# Substitutions in an antibody Fv against a GIY-YIG endonuclease

The target, a predicted GIY-YIG superfamily endonuclease from Gammaproteobacteria: MLSPWFVYMVRTRQDTLYTGVTTDVDRRFSEHCQGGSKSARYLRGKAPLTLAWHQVVASKQQAMQLEYRVKRLPRRTKDKLVLGLLHLGDLFPEINLDSQVLEMGKSVE

The starting Fv: VH: QVQLVQSGAEVKKPGASVKVSCKAFGYTFDLYLIHWVRQAPGQGLEWVGWILFDEPGTRYAQKFQGRVTMTRDTSISTAYMELSRLRSDDTAVYYCARKDFYSVDPGWSWGQGTMVTVSS VL: DIQMTQSPSSVSASVGDRVTIACQASQYIFYNVNWYQQRPGKAPQLLIYALNYLQSGVPSRFSGSGSGTDFTLTINSLQPEDFATYYCQQELYGLATFGGGTKLEIK

In silico complex, binder last:
């Protein structure tokens, strides 16, 4: 089994949303919270941070595509992803998400 | 400063429905959730669901799917929770609680609670 | 839905004691755990959010820790006002689930 890829969003103290990708959300989020050289520059000095949303995706290439697209969504649309009122498949039907990826989103409900 | 005021206590028979209201007072800027949480006497907190106030959207806990309906009337700043097919184990205090989605304060603002008693 | 299993259901302790309360999530919830205090007849009050951040006004004797699915609330020097019921909660994926509660009673 290959390592999974994730797209995620972090909320800052200033109520902004940062979008990133990783193979390990817990490790990456911990790095951001620690604020050192491994933390994204945008997130430094903006604690407390919270993990607002994440989604497993099929490949690195898909993760990078989705990072680019999610980052550019209107804030209200990002909020609906965070709340579970929209899913990536609703927004980007042309990107063929694995059925296991879509099932993961459903199982949270 | 937001204040939530709920409707008064209700006594219902099994099989009936109850509709609890939650009126918000005070200024709000943006997207917020009204959560509904219940607490049976001497028991813990149980999340029922939430409704978005300023646009469509609801989420219900799986246990309540099919029996709960949450609505709102934005013209009077009031949210409603209706629970149908009541049974004795639905006896509880029902709280509404507001979360401002864009607030930097993670805390909820709680209503005073509404006692709903279901008895034969 | 995600279950939050809290233990113990009650604990007796004396002023000055150190108390720990455990909470386990049925799925990996990362750091998305909150802790609440509820006094009799009152609405719950937030103590800790995002695993280990204290809400404004909460004394430093309260702390949160854990990761993944296993979380702990610690009260380091129990004060008379701390006798209450404590709940863990998760808020990931637009859901909000409370643990069953832990009643902290005076010995």

In the starting model, VH meets a helical stretch of the target that presents charged Arg75, Arg76, Asp79 and Lys80 beside nonpolar Leu83 and the loop residue Leu85. VL covers target Val25, Asp26 and Phe29 on another helix, Pro48 in a loop, and Leu51 and His54 on a strand. Binder residues are marked VH or VL, and numbering is sequential along each chain.

All structures here are computed, as is every verdict on whether a substitution helps, harms or leaves binding alone; nothing is measured. Each variant is made from, and compared with, the best design so far, called the template.

1. What does VL Gly94→Ile do in CDR-L3? Predicted affinity falls steeply, and the template stays. The glycine only grazes target Val82 and Leu83, and with isoleucine the Fv cannot be placed reliably on the target. There are no new contacts to interpret, but a side chain that branches next to the backbone may crowd this loop.

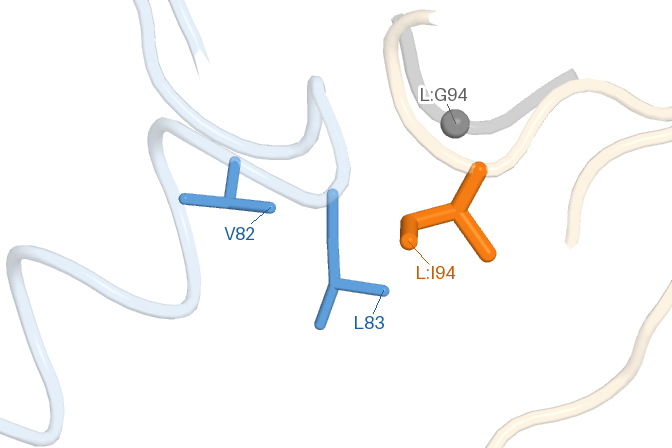
VL Gly94→Ile beside target Val82 and Leu83, with the old residue in gray, the new in orange and the target's residues in blue. Dashes in these pictures mark polar contacts in a single prediction; the text goes by what most predictions agree on, which may be fewer bonds.

2. How does VH Leu31→Tyr, in CDR-H1, compare? It outperforms the template in silico and replaces it. Leucine rests against target Arg76, whereas tyrosine reaches both Arg76 and Asp79. A flat ring with a polar tip plausibly suits this charged helix face better than an aliphatic group. The gain comes even though VH Leu52 loses touch with target Leu85.

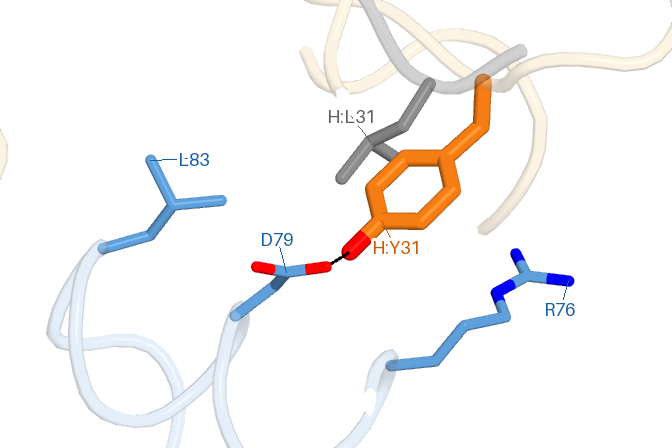
VH Leu31→Tyr with target Arg76, Asp79 and Leu83.

3. What follows from VL Tyr53→Ile in CDR-L2? Predicted affinity falls, so tyrosine remains. Both side chains lie against target Pro48, but aromatic faces pair well with proline rings, and isoleucine probably makes a poorer version of the contact. Elsewhere, VL Tyr28 stops packing against target Asp26.

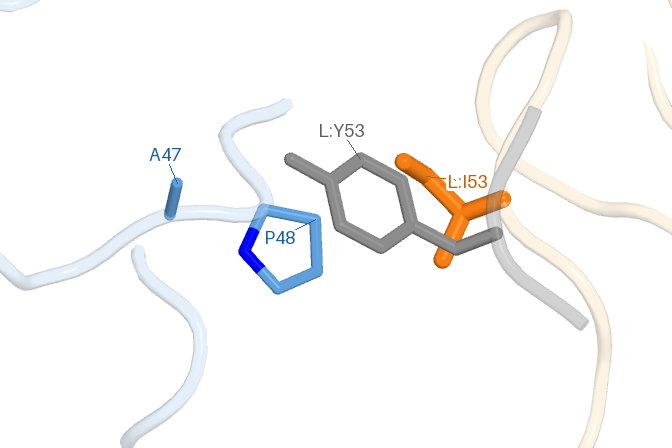
VL Tyr53→Ile near target Ala47 and Pro48.

4. What about VL Tyr53→Trp at the same position? Predicted affinity is essentially unchanged, and the template keeps its tyrosine. Tryptophan holds the contact with target Pro48 and extends to Ala47. An aromatic face seems to be what counts here, with the extra area bringing no evident benefit.

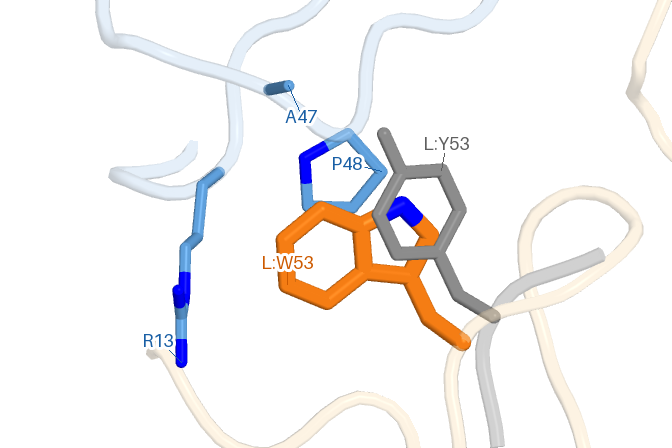
VL Tyr53→Trp with target Arg13, Ala47 and Pro48.

5. How does CDR-L3 respond to VL Gly94→Met? Predicted affinity rises, and this variant becomes the template. Methionine settles against target Leu83, which glycine scarcely reaches. Contacts also appear farther away: VH Val104 with target Gln14, VL Asn32 with target Thr50, and VL Ala50 with target Pro48. Unlike isoleucine, methionine is unbranched and flexible, which may let it reach the nonpolar patch without straining the loop.

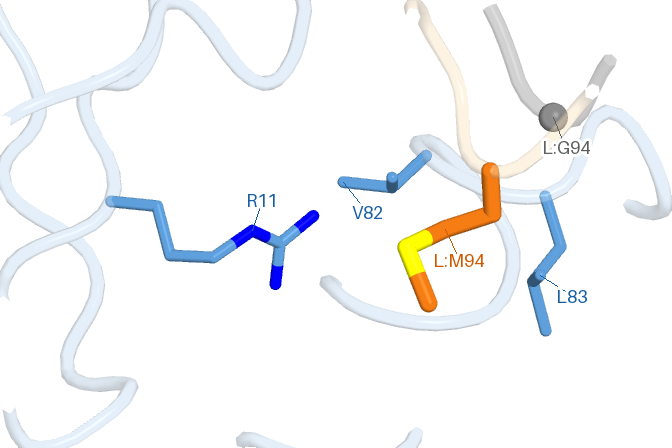
VL Gly94→Met with target Arg11, Val82 and Leu83, the old binder superimposed on the new pose.

6. What is the effect of VL Asn32→Tyr in CDR-L1? The variant underperforms badly in silico and is dropped. In the template, the asparagine touches target Thr50 and hydrogen-bonds to the backbone of Leu51. The tyrosine variant yields no trustworthy model of the complex. A likely reading is that a bulky ring cannot fit where a short amide approaches the strand so closely.

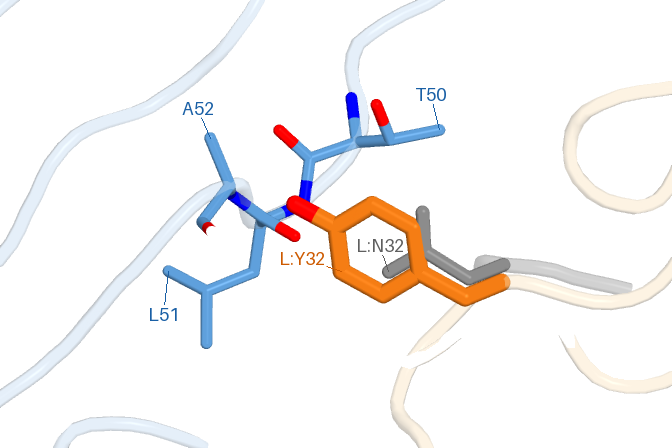
VL Asn32→Tyr with target Thr50, Leu51 and Ala52, the variant superimposed on the template's pose.

7. What happens with VL Met94→Lys in CDR-L3? Predicted affinity falls sharply, and methionine is retained. Lysine still reaches target Leu83, but it brings a positive charge close to target Arg11, so repulsion is the probable cost. Hydrogen bonds also vanish between VH Tyr102 and target Asp15, and between VL Asn32 and target Leu51. Length and flexibility alone are apparently not enough here.

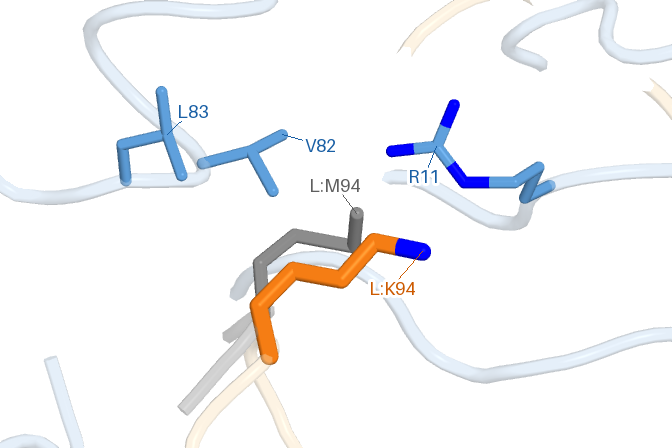
VL Met94→Lys among target Arg11, Val82 and Leu83.

8. How does VL Phe30→Leu fare in CDR-L1? It underperforms the template in silico by a wide margin and is set aside. Phenylalanine spans target Val25, Asp26 and Phe29 on the helix and Leu51 on the strand. Leucine keeps only Asp26 and Leu51, and VL Asn32 parts from target Thr50. Although still hydrophobic, leucine appears too small to cover this surface.

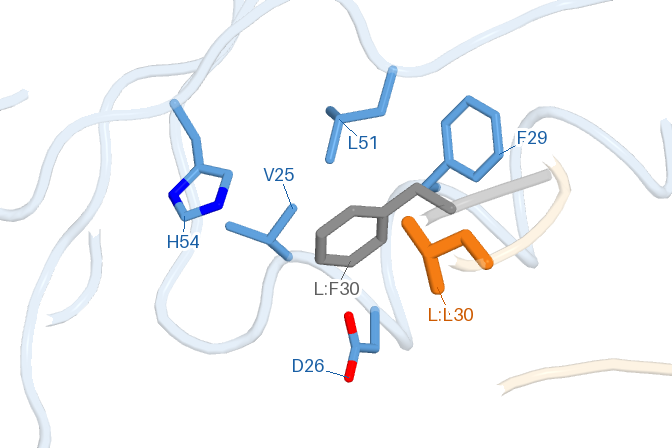
VL Phe30→Leu with target Val25, Asp26, Phe29, Leu51 and His54.

9. What comes of VH Tyr102→Trp in CDR-H3? Predicted affinity falls, leaving the template as it is. Tyrosine lies against target Arg75, hydrogen-bonds to Asp79 and makes a backbone hydrogen bond with Asp15. Tryptophan preserves the Asp79 bond but shifts onto Arg76 and loses the Asp15 bond, while VL Asn32 loses its bond to target Leu51. These losses seem to outweigh new packing by VH Phe101 against target Arg11 and Val82, and by VL Tyr93 against target His54.

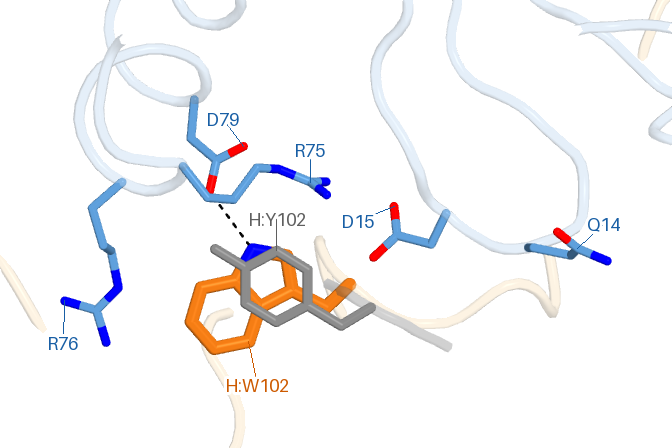
VH Tyr102→Trp with target Gln14, Asp15, Arg75, Arg76 and Asp79.

10. How does VH Glu55→Pro affect the design at CDR-H2? There is a large fall in predicted affinity, and glutamate stays. It forms salt bridges with target Arg76 and Lys80, whereas the proline variant has no dependable docked arrangement. Proline both removes the charge and restricts the backbone, and this variant cannot separate those effects.

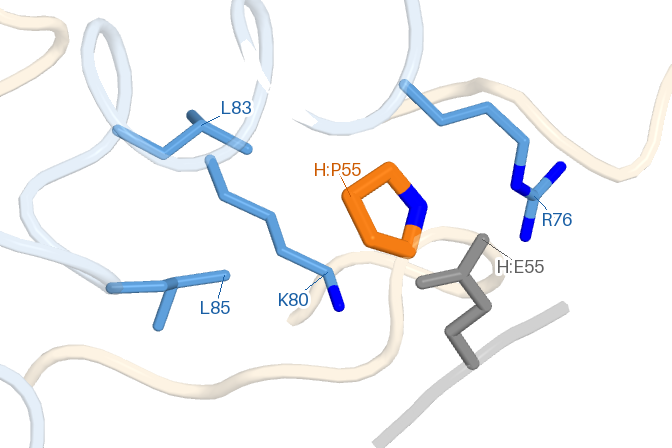
VH Glu55→Pro near target Arg76, Lys80, Leu83 and Leu85.

11. What does VL Phe30→Met do in CDR-L1? The variant underperforms in silico and is not kept. Methionine retains target Asp26, Phe29 and Leu51 but misses Val25. VL Asn32 also leaves target Thr50, while VL Tyr93 gains packing against target His54. Keeping target Phe29 may explain why methionine costs less than leucine, though neither matches the ring.

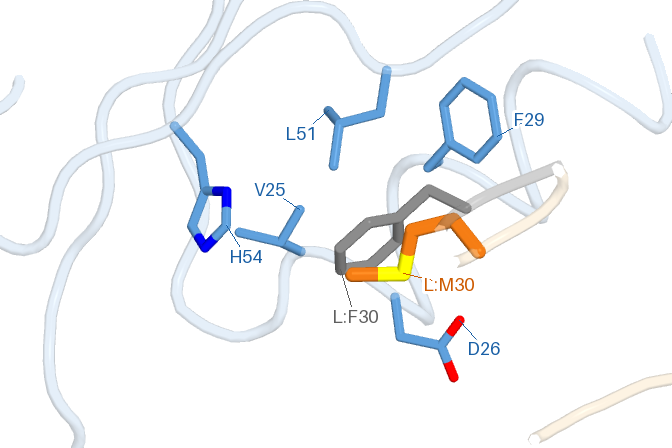
VL Phe30→Met with target Val25, Asp26, Phe29, Leu51 and His54.

12. How does the framework substitution VL Tyr49→Met turn out? Predicted affinity falls, so the template stands. Tyrosine sits against target Pro48, while methionine finds no lasting partner on the target. VH Tyr31 also loses target Arg76, and VH Val104 loses target Gln14, suggesting that this framework ring helps seat the whole Fv.

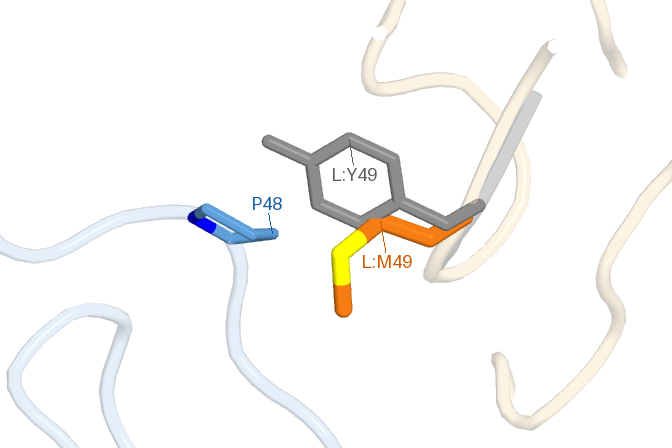
VL Tyr49→Met beside target Pro48.

13. What results from VH Tyr31→Phe in CDR-H1? It underperforms in silico, and tyrosine is retained. Phenylalanine keeps target Arg76 and Asp79 and adds Leu83. VH Tyr102 gains a hydrogen bond to target Arg76 but loses its bond to Asp15, VH Val104 leaves target Gln14, and VL Tyr93 gains packing against target His54. The local contacts do not explain the decline, though the hydroxyl may suit the charged surroundings.

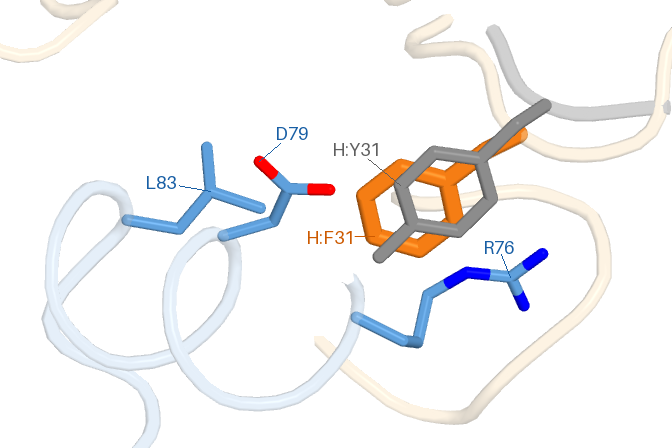
VH Tyr31→Phe with target Arg76, Asp79 and Leu83.

14. Where does VL Tyr93→Asp, in CDR-L3, lead? Predicted affinity falls heavily, and the variant is discarded. Tyrosine lies along target Ala52 and Trp53 and hydrogen-bonds to His54. Aspartate makes no persistent contact, presumably because it is too short and too polar to cover this strand.

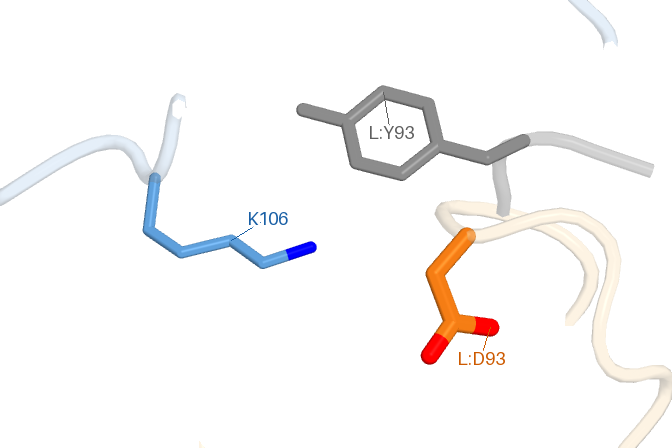
VL Tyr93→Asp with target Lys106, the old binder superimposed on the new pose.

15. How does VL Tyr28→Ser perform in CDR-L1? Predicted affinity rises, and the substitution joins the template. Tyrosine leans on target Asp26, whereas serine hydrogen-bonds to it. A small hydroxyl-bearing residue may be the better partner for this carboxylate. The gain comes despite lost packing between VL Asn32 and target Thr50, and between VL Tyr93 and target Ala52.

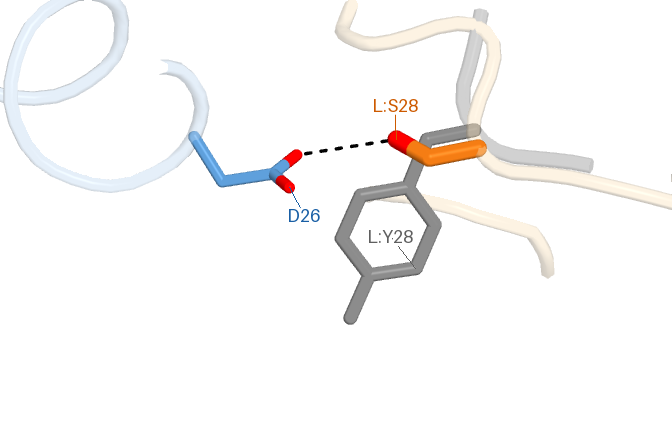
VL Tyr28→Ser beside target Asp26.

The best design overall carries VH Leu31→Tyr, VL Gly94→Met and VL Tyr28→Ser. It far outperforms the starting Fv in silico, and its interface is modelled with confidence.

Its sequence: VH: QVQLVQSGAEVKKPGASVKVSCKAFGYTFDYYLIHWVRQAPGQGLEWVGWILFDEPGTRYAQKFQGRVTMTRDTSISTAYMELSRLRSDDTAVYYCARKDFYSVDPGWSWGQGTMVTVSS VL: DIQMTQSPSSVSASVGDRVTIACQASQSIFYNVNWYQQRPGKAPQLLIYALNYLQSGVPSRFSGSGSGTDFTLTINSLQPEDFATYYCQQELYMLATFGGGTKLEIK

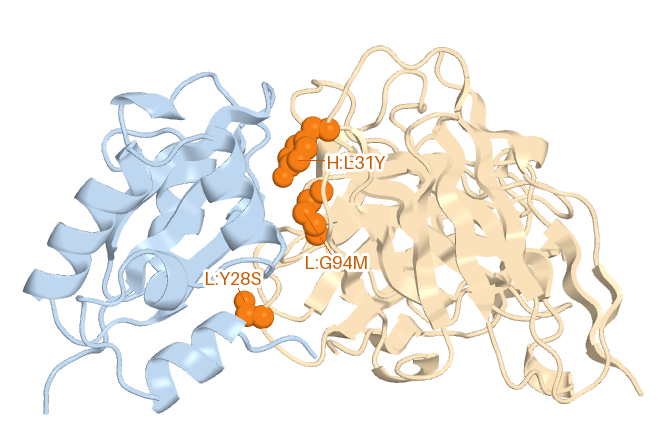
The whole final complex, with the target in pale blue, the binder in pale orange and the side chains that differ from the start as orange spheres.

On the target's charged helix, the predictions favor tyrosines at VH 31 and VH 102, and glutamate at VH 55 to pair with target Arg76 and Lys80. Target Leu83 is surrounded by nonpolar side chains: VH Leu33, Trp50, Leu52 and Phe101, none of them varied here, and a flexible, uncharged methionine at VL 94.

Across the rest of the site, they favor phenylalanine at VL 30 between helix and strand, tyrosine at VL 93 along the strand, and aromatic rings at VL 49 and VL 53 against target Pro48. Small polar residues are preferred at VL 28, where serine bonds to target Asp26, and at VL 32, where asparagine bonds to the target backbone.

The predictions argue against trading the rings at VL 30, 49, 53 or 93 for nonaromatic side chains, removing the hydroxyl at VH 31, or enlarging VL 32 or VH 102. They also disfavor proline at VH 55, and either branched isoleucine or a positive charge at VL 94, near target Arg11.